Student: Which surface of the target does this nanobody cover?

Tutor: The target is a BrnT family toxin, and the site is a largely hydrophobic patch formed by its N-terminal segment, several strands, and a helix end with the adjoining loop. All structures and outcomes here come from computation, and none reflects a measured affinity.

Student: The target sequence is: MSVVDGFDWDDGNWPKCARHGVTREEIEAALLGEPYVLPDRTGLAGEVRLNAVGRSRDGRHLFIVFTLRQRGGRHLLRPISARYMHAKEIAHYERHQKARRRET

The starting nanobody is: EVQLVESGGGVVQPGRSLRLSCAASGFTLQYAIMSWVRQAPGKGLEWIGDIDLLGEIDYNPSLKSLVTISRDDSTNTLYLQMNSLRAEDTAIYYCAKGKWLKRGSYDLWGKGTLVTVSS

A model of the two together, with the target as the first chain:
Amino acid sequence: MSVVDGFDWDDGNWPKCARHGVTREEIEAALLGEPYVLPDRTGLAGEVRLNAVGRSRDGRHLFIVFTLRQRGGRHLLRPISARYMHAKEIAHYERHQKARRRET
Amino acid sequence: EVQLVESGGGVVQPGRSLRLSCAASGFTLQYAIMSWVRQAPGKGLEWIGDIDLLGEIDYNPSLKSLVTISRDDSTNTLYLQMNSLRAEDTAIYYCAKGKWLKRGSYDLWGKGTLVTVSS
Repeated sequence: MSVVDGFDWDDGNWPKCARHGVTREEIEAALLGEPYVLPDRTGLAGEVRLNAVGRSRDGRHLFIVFTLRQRGGRHLLRPISARYMHAKEIAHYERHQKARRRET
Repeated sequence: EVQLVESGGGVVQPGRSLRLSCAASGFTLQYAIMSWVRQAPGKGLEWIGDIDLLGEIDYNPSLKSLVTISRDDSTNTLYLQMNSLRAEDTAIYYCAKGKWLKRGSYDLWGKGTLVTVSS
């Protein structure tokens, strides 16, 4: 059973959270897949912000900043910003992931 | 290396309390669904409870009055407090990491720690 009930989309975050043609569907696929998740220390007081590196169905790397929201007993993912990762970022990310796996 | 290491097991008298620890390395417990599961001799796995990334804790109803799950983010450690221990609480106790956003699906297990309740 999923701990979240879906996504929190409204005029406050869509379409402004997306850059350079990133679609809502790509954001949702990346966050519902198995993203690499890190805390974001720039979050608002009382609201935890998280960074995710995830993949669209087409395999593109996305960098997504999101938070968790509760609305009427439902727990939702709220994207805050989303962009495709640049080739240099992807290369760095992949080296980091490879180093992490070797530590096991 | 991604791993979970339980500790704090041992021999304890009935009626006493015991706190188990689960130290995680290679990932942040706060952003995972973490569970305690036990296996008594000759029995299957019994789910004790879990804590999710939203901070919500869910307990096996039959054990709810006897256990408390907590998490210390500064030490990346999960805890299980057990009270009023009985002989039937003798088991190997495991901590387990859930898959992203999914309860009841596990992708990492500790080796377990043995608790023996004996008079």

Numbering runs sequentially along each chain, not by an antibody scheme. The first trial is L54W in CDR2, where Leu54 rests against target Leu68 and His75. Is the variant predicted to bind more strongly or more weakly?

Tutor: Much more strongly, so it becomes the working design. Trp54 keeps both contacts, adds target Val3, Val4, Leu76 and Leu77, and hydrogen-bonds to the backbone of target Arg69. The indole probably fills space that leucine leaves empty.

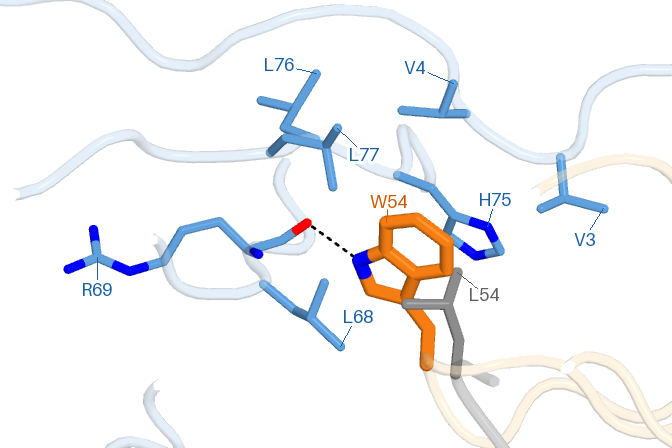
L54W is shown with the old side chain gray, the new one orange and target residues blue, including Val3, Leu68 and His75. These views use one predicted model apiece and draw its polar contacts as dashes; some don't hold up in repeat predictions, and the text doesn't count them.

Student: Ser105 in CDR3 has no lasting target contact. After S105N, how does predicted binding compare?

Tutor: It is comparable, and serine stays. Asparagine finds no stable partner either.

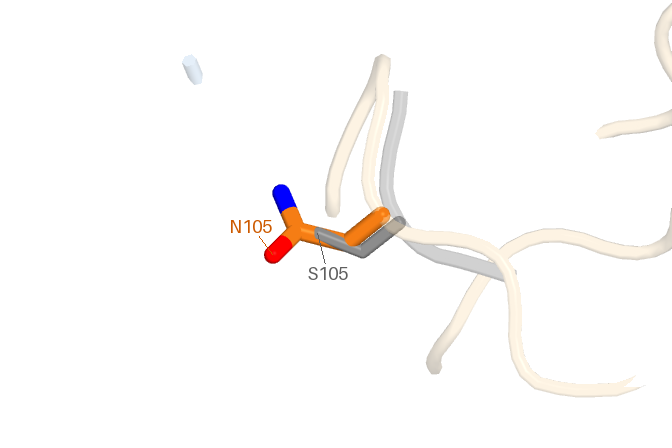
S105N is shown with no target residue close enough to draw.

Student: W54D replaces the indole lying among target Val3, Leu68 and their neighbours. Keep or toss?

Tutor: Toss; predicted binding is far worse. The variant has no reliable pose, so its contacts are unknown. A short, charged side chain plausibly suits this greasy site poorly.

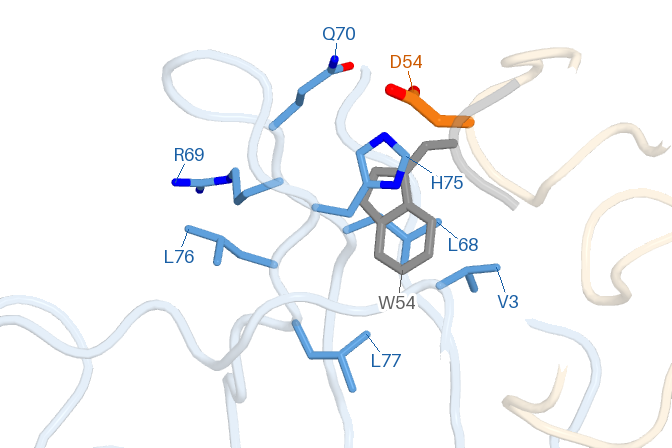
W54D is overlaid on the earlier pose, near target Val3, Leu68 and His75.

Student: Tyr31 in CDR1 touches target Pro39, Val48 and Leu50. Does Y31L make a stronger or weaker binder in the model?

Tutor: Neither, so tyrosine stays. Leucine retains target Pro39 and Leu50 and trades Val48 for Val37 and Leu38, apparently an even exchange.

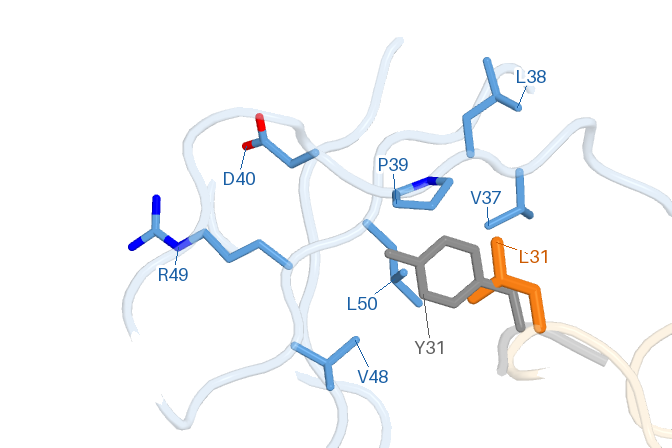
Y31L is shown beside target Val37, Pro39 and Leu50.

Student: Leu101 in CDR3 lies against target Val3 and Val4, with a backbone hydrogen bond to Val3. How does L101Q fare?

Tutor: It is predicted to bind worse and is dropped. Glutamine keeps the backbone bond and Val4 contact and adds hydrogen bonds to target Ser2 and the Leu32 backbone. These seemingly fail to make up for lost packing against Val3.

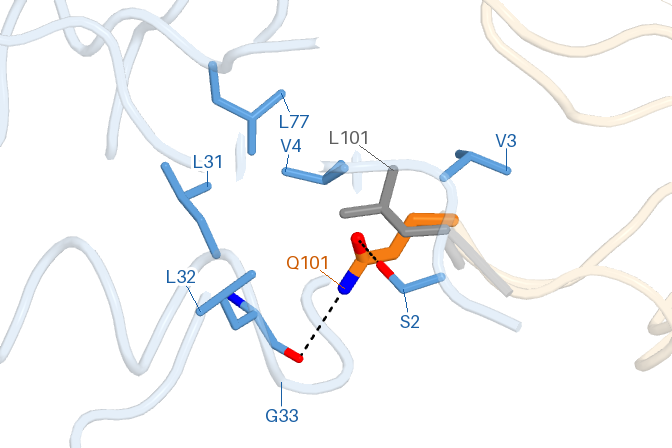
L101Q is shown with target Ser2, Val3, Val4 and Leu32.

Student: Asp52 in CDR2 only grazes target Val3 and His75. Is D52S one to keep?

Tutor: Either would do; predicted binding is about the same, and aspartate stays. Serine brushes His75, and binder Trp54 gains a hydrogen bond to the target Leu76 backbone, without evident benefit.

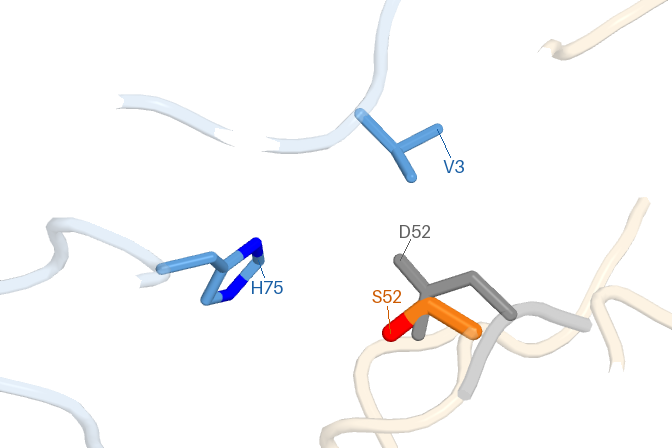
D52S is shown near target Val3 and His75.

Student: W54Q swaps out the ring that spans target Val3, Leu68 and Leu77. Stronger or weaker?

Tutor: Far weaker by prediction, so it is rejected. No dependable pose emerges. Glutamine can donate a hydrogen bond but probably cannot replace the broad nonpolar face.

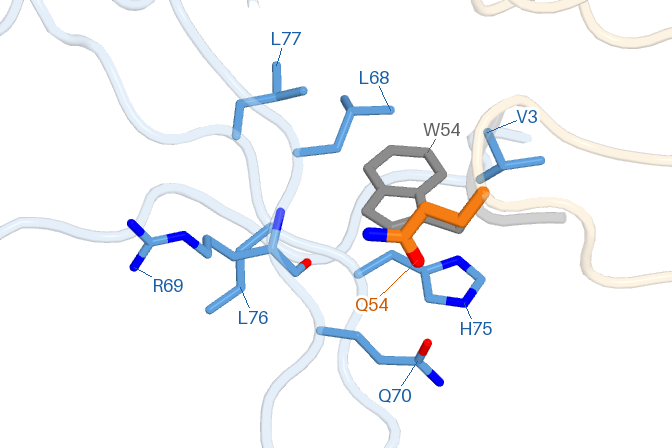
W54Q is overlaid on the earlier pose, beside target Leu68, Arg69 and His75.

Student: W54L/K99R changes that same tryptophan along with CDR3's Lys99, which has no consistent contact. How does the pair compare with the working design?

Tutor: Its computed binding is far worse, and neither mutation is kept. Leu54 reaches only target Leu68 and His75, binder Glu56 loses its packing against His75, and Arg99 skims target Glu34. Given the first trial, losing tryptophan is the likely cause, though K99R is not tested alone.

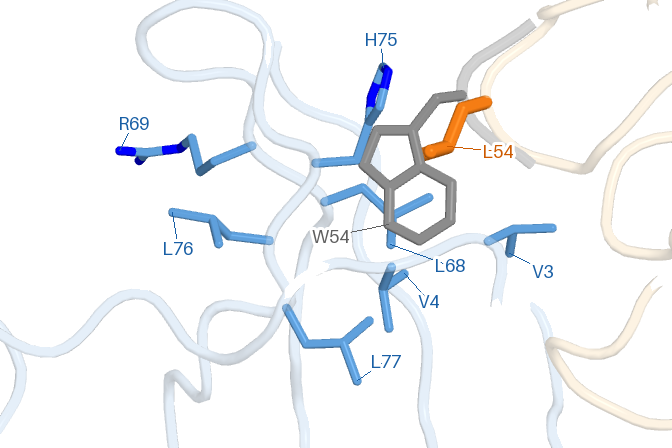
W54L is shown among target Val3, Leu68, His75 and Leu77.

Student: Glu56 in CDR2 hydrogen-bonds to target Gln70 and leans on His75. Keep or toss E56T?

Tutor: Keep; predicted binding improves, making this the working design. Thr56 both touches and hydrogen-bonds to target His75. Binder Asp52 also gains a hydrogen bond to His75, and Trp54 one to the target Leu76 backbone. The shorter side chain may let the loop settle more snugly.

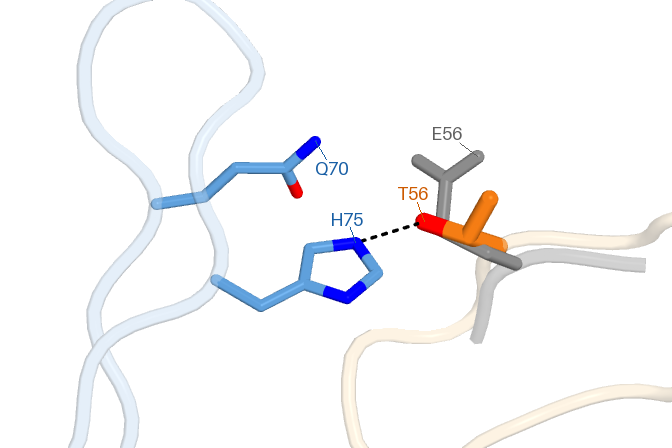
E56T is shown with target Gln70 and His75.

Student: Next is D52H/W100F. Asp52 bonds to target His75, while CDR3's Trp100 contacts target Pro35, Val37 and Phe66 and hydrogen-bonds to the target Leu31 backbone. Stronger or weaker?

Tutor: Much weaker in the prediction, so both are discarded. Phe100 keeps the packing but lacks the hydrogen bond. His52 presses against target Val3 and His75 without aspartate's bond, and binder Trp54 loses Val3. Either mutation, or both, could be responsible.

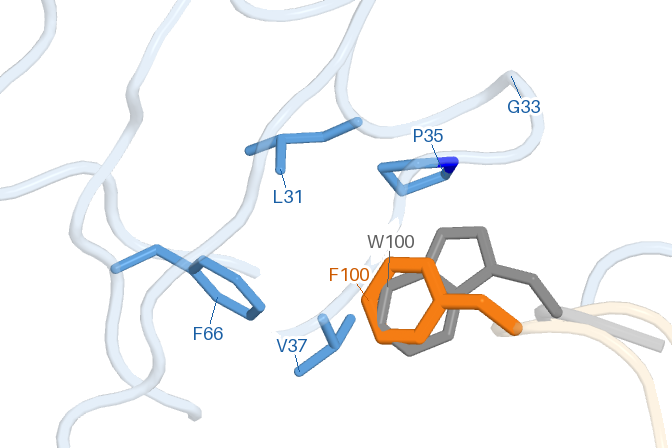
W100F is shown with target Leu31, Pro35, Val37 and Phe66.

Student: Binder Ser105 still lacks a regular partner. How does S105N compare now that Thr56 is present?

Tutor: Modelled binding is again similar, and serine remains. Asparagine still makes no persistent contact, which probably explains why.

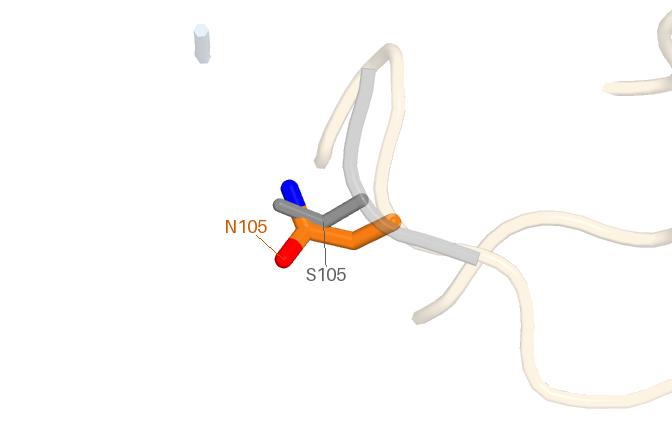
S105N appears with no target residue within drawing range.

Student: Y31L/D52N alters the tyrosine on target Pro39, Val48 and Leu50, and the aspartate bonded to target His75. Keep or toss?

Tutor: Keep; it is expected to bind better and becomes the working design. Binder Leu31 contacts target Val37, Leu38, Pro39 and Leu50. Asn52 only brushes target Val3 and His75, while Trp54 gains packing against target Arg69. Y31L was neutral in an earlier design and D52N is untested alone, so neither earns sole credit, and the contacts offer no clear explanation.

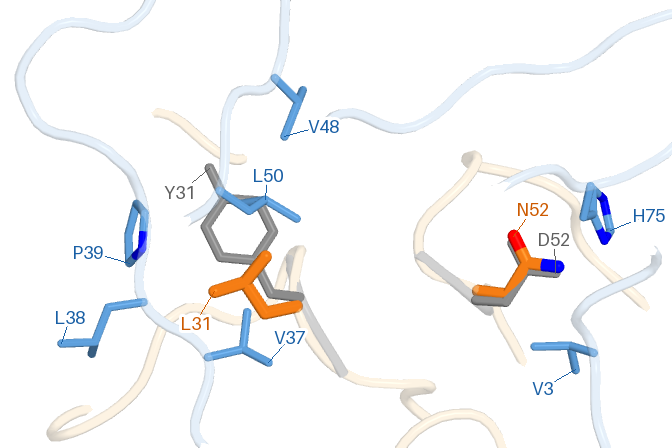
Y31L/D52N is shown with target Val3, Val37, Pro39, Leu50 and His75.

Student: Asp58 in CDR2 makes no sustained contact. Is D58N stronger or weaker?

Tutor: About on par in the predictions, so it is not adopted. Asn58 is likewise unengaged, suggesting this charge matters little.

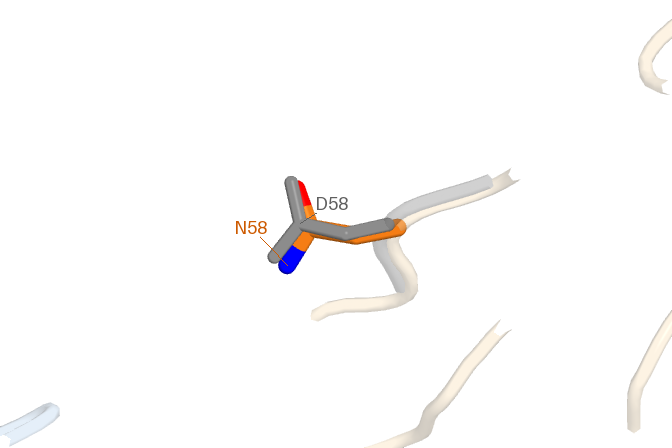
D58N is shown with no target residue near enough to include.

Student: Gln30 in CDR1 just reaches target Val48. Where does Q30G leave binding?

Tutor: Roughly unchanged, as computed, and glutamine stays. Glycine gives up that glancing contact, which appears dispensable.

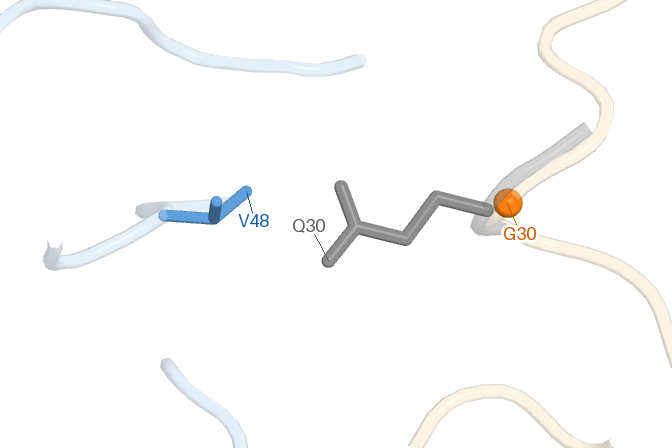
Q30G is shown near target Val48.

Student: L101F replaces the leucine against target Val3 and Val4. Keep or toss?

Tutor: Toss; predicted binding worsens greatly. Phe101 keeps those contacts and the backbone bond and adds target Leu77, but binder Trp54 loses packing against target Val3 and Arg69. The larger ring may unsettle the tryptophan's fit.

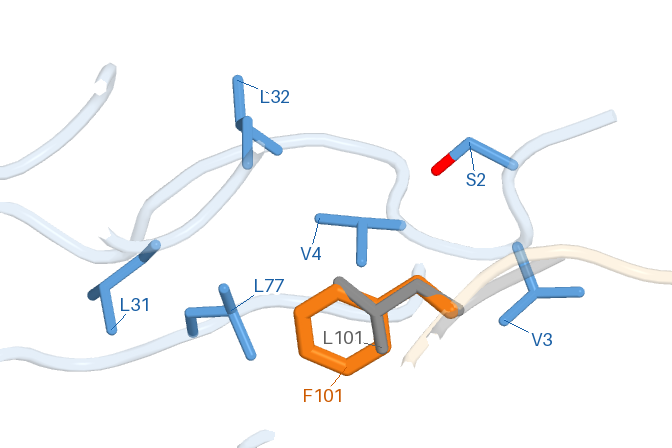
L101F is shown with target Val3, Val4 and Leu77.

Student: Ile33 in CDR1 also sits against target Val3. Is I33F stronger or weaker?

Tutor: Weaker in the model, so isoleucine stays. Phe33 still touches Val3, and binder Thr28 gains contact with target Pro39. These contacts don't explain the decline, though the ring may fit less well.

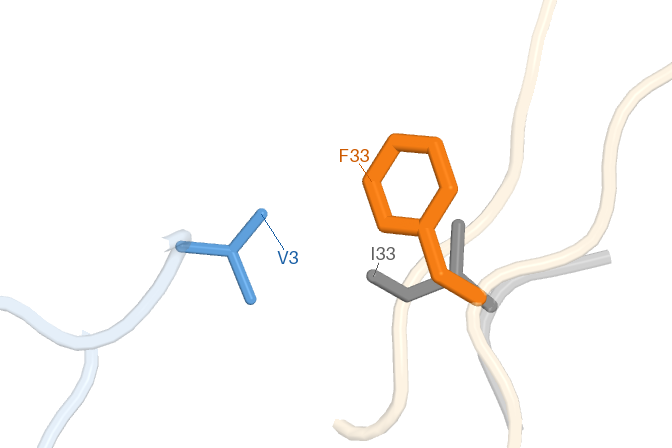
I33F is shown beside target Val3.

Student: Which design comes out best overall?

Tutor: The one carrying Y31L/D52N/L54W/E56T, which has a confidently modelled interface and is predicted to bind far better than the start.

Its sequence is: EVQLVESGGGVVQPGRSLRLSCAASGFTLQLAIMSWVRQAPGKGLEWIGDINLWGTIDYNPSLKSLVTISRDDSTNTLYLQMNSLRAEDTAIYYCAKGKWLKRGSYDLWGKGTLVTVSS

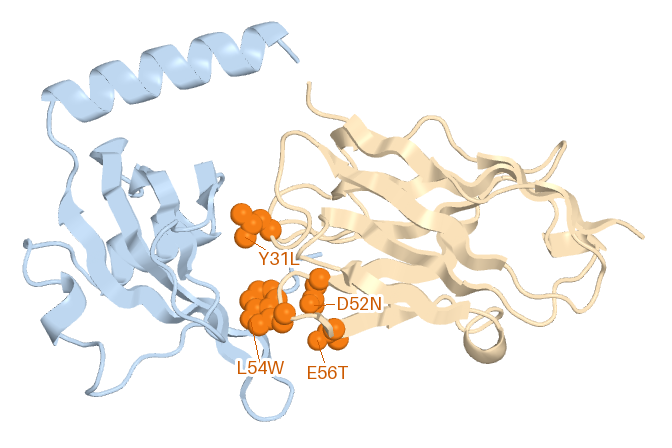
The final complex shows the target in pale blue and the binder in pale orange, with side chains that differ from the start as orange spheres.

Student: So what does this target want from a binder?

Tutor: The predictions most clearly favor tryptophan at binder position 54, bridging the target's N-terminal valines and its strands while hydrogen-bonding to backbone. Nearby, they favor threonine at 56 against target His75, and tolerate aspartate, serine or asparagine at 52.

Around target Val3, they prefer aliphatic Ile33 and Leu101, with the backbones of binder Leu101 and Arg103 bonding to target Val3 and Met1. Binder Trp100 supplies packing and a hydrogen bond, though its contribution is not isolated. Binder position 31 accepts tyrosine or leucine, and the best design pairs leucine with Asn52.

They disfavor leucine, aspartate or glutamine at 54, phenylalanine at 33 or 101, glutamine at 101, and the D52H/W100F pair. The mutations tried at 30, 58 and 105, at or beyond the edge of the interface, make little predicted difference.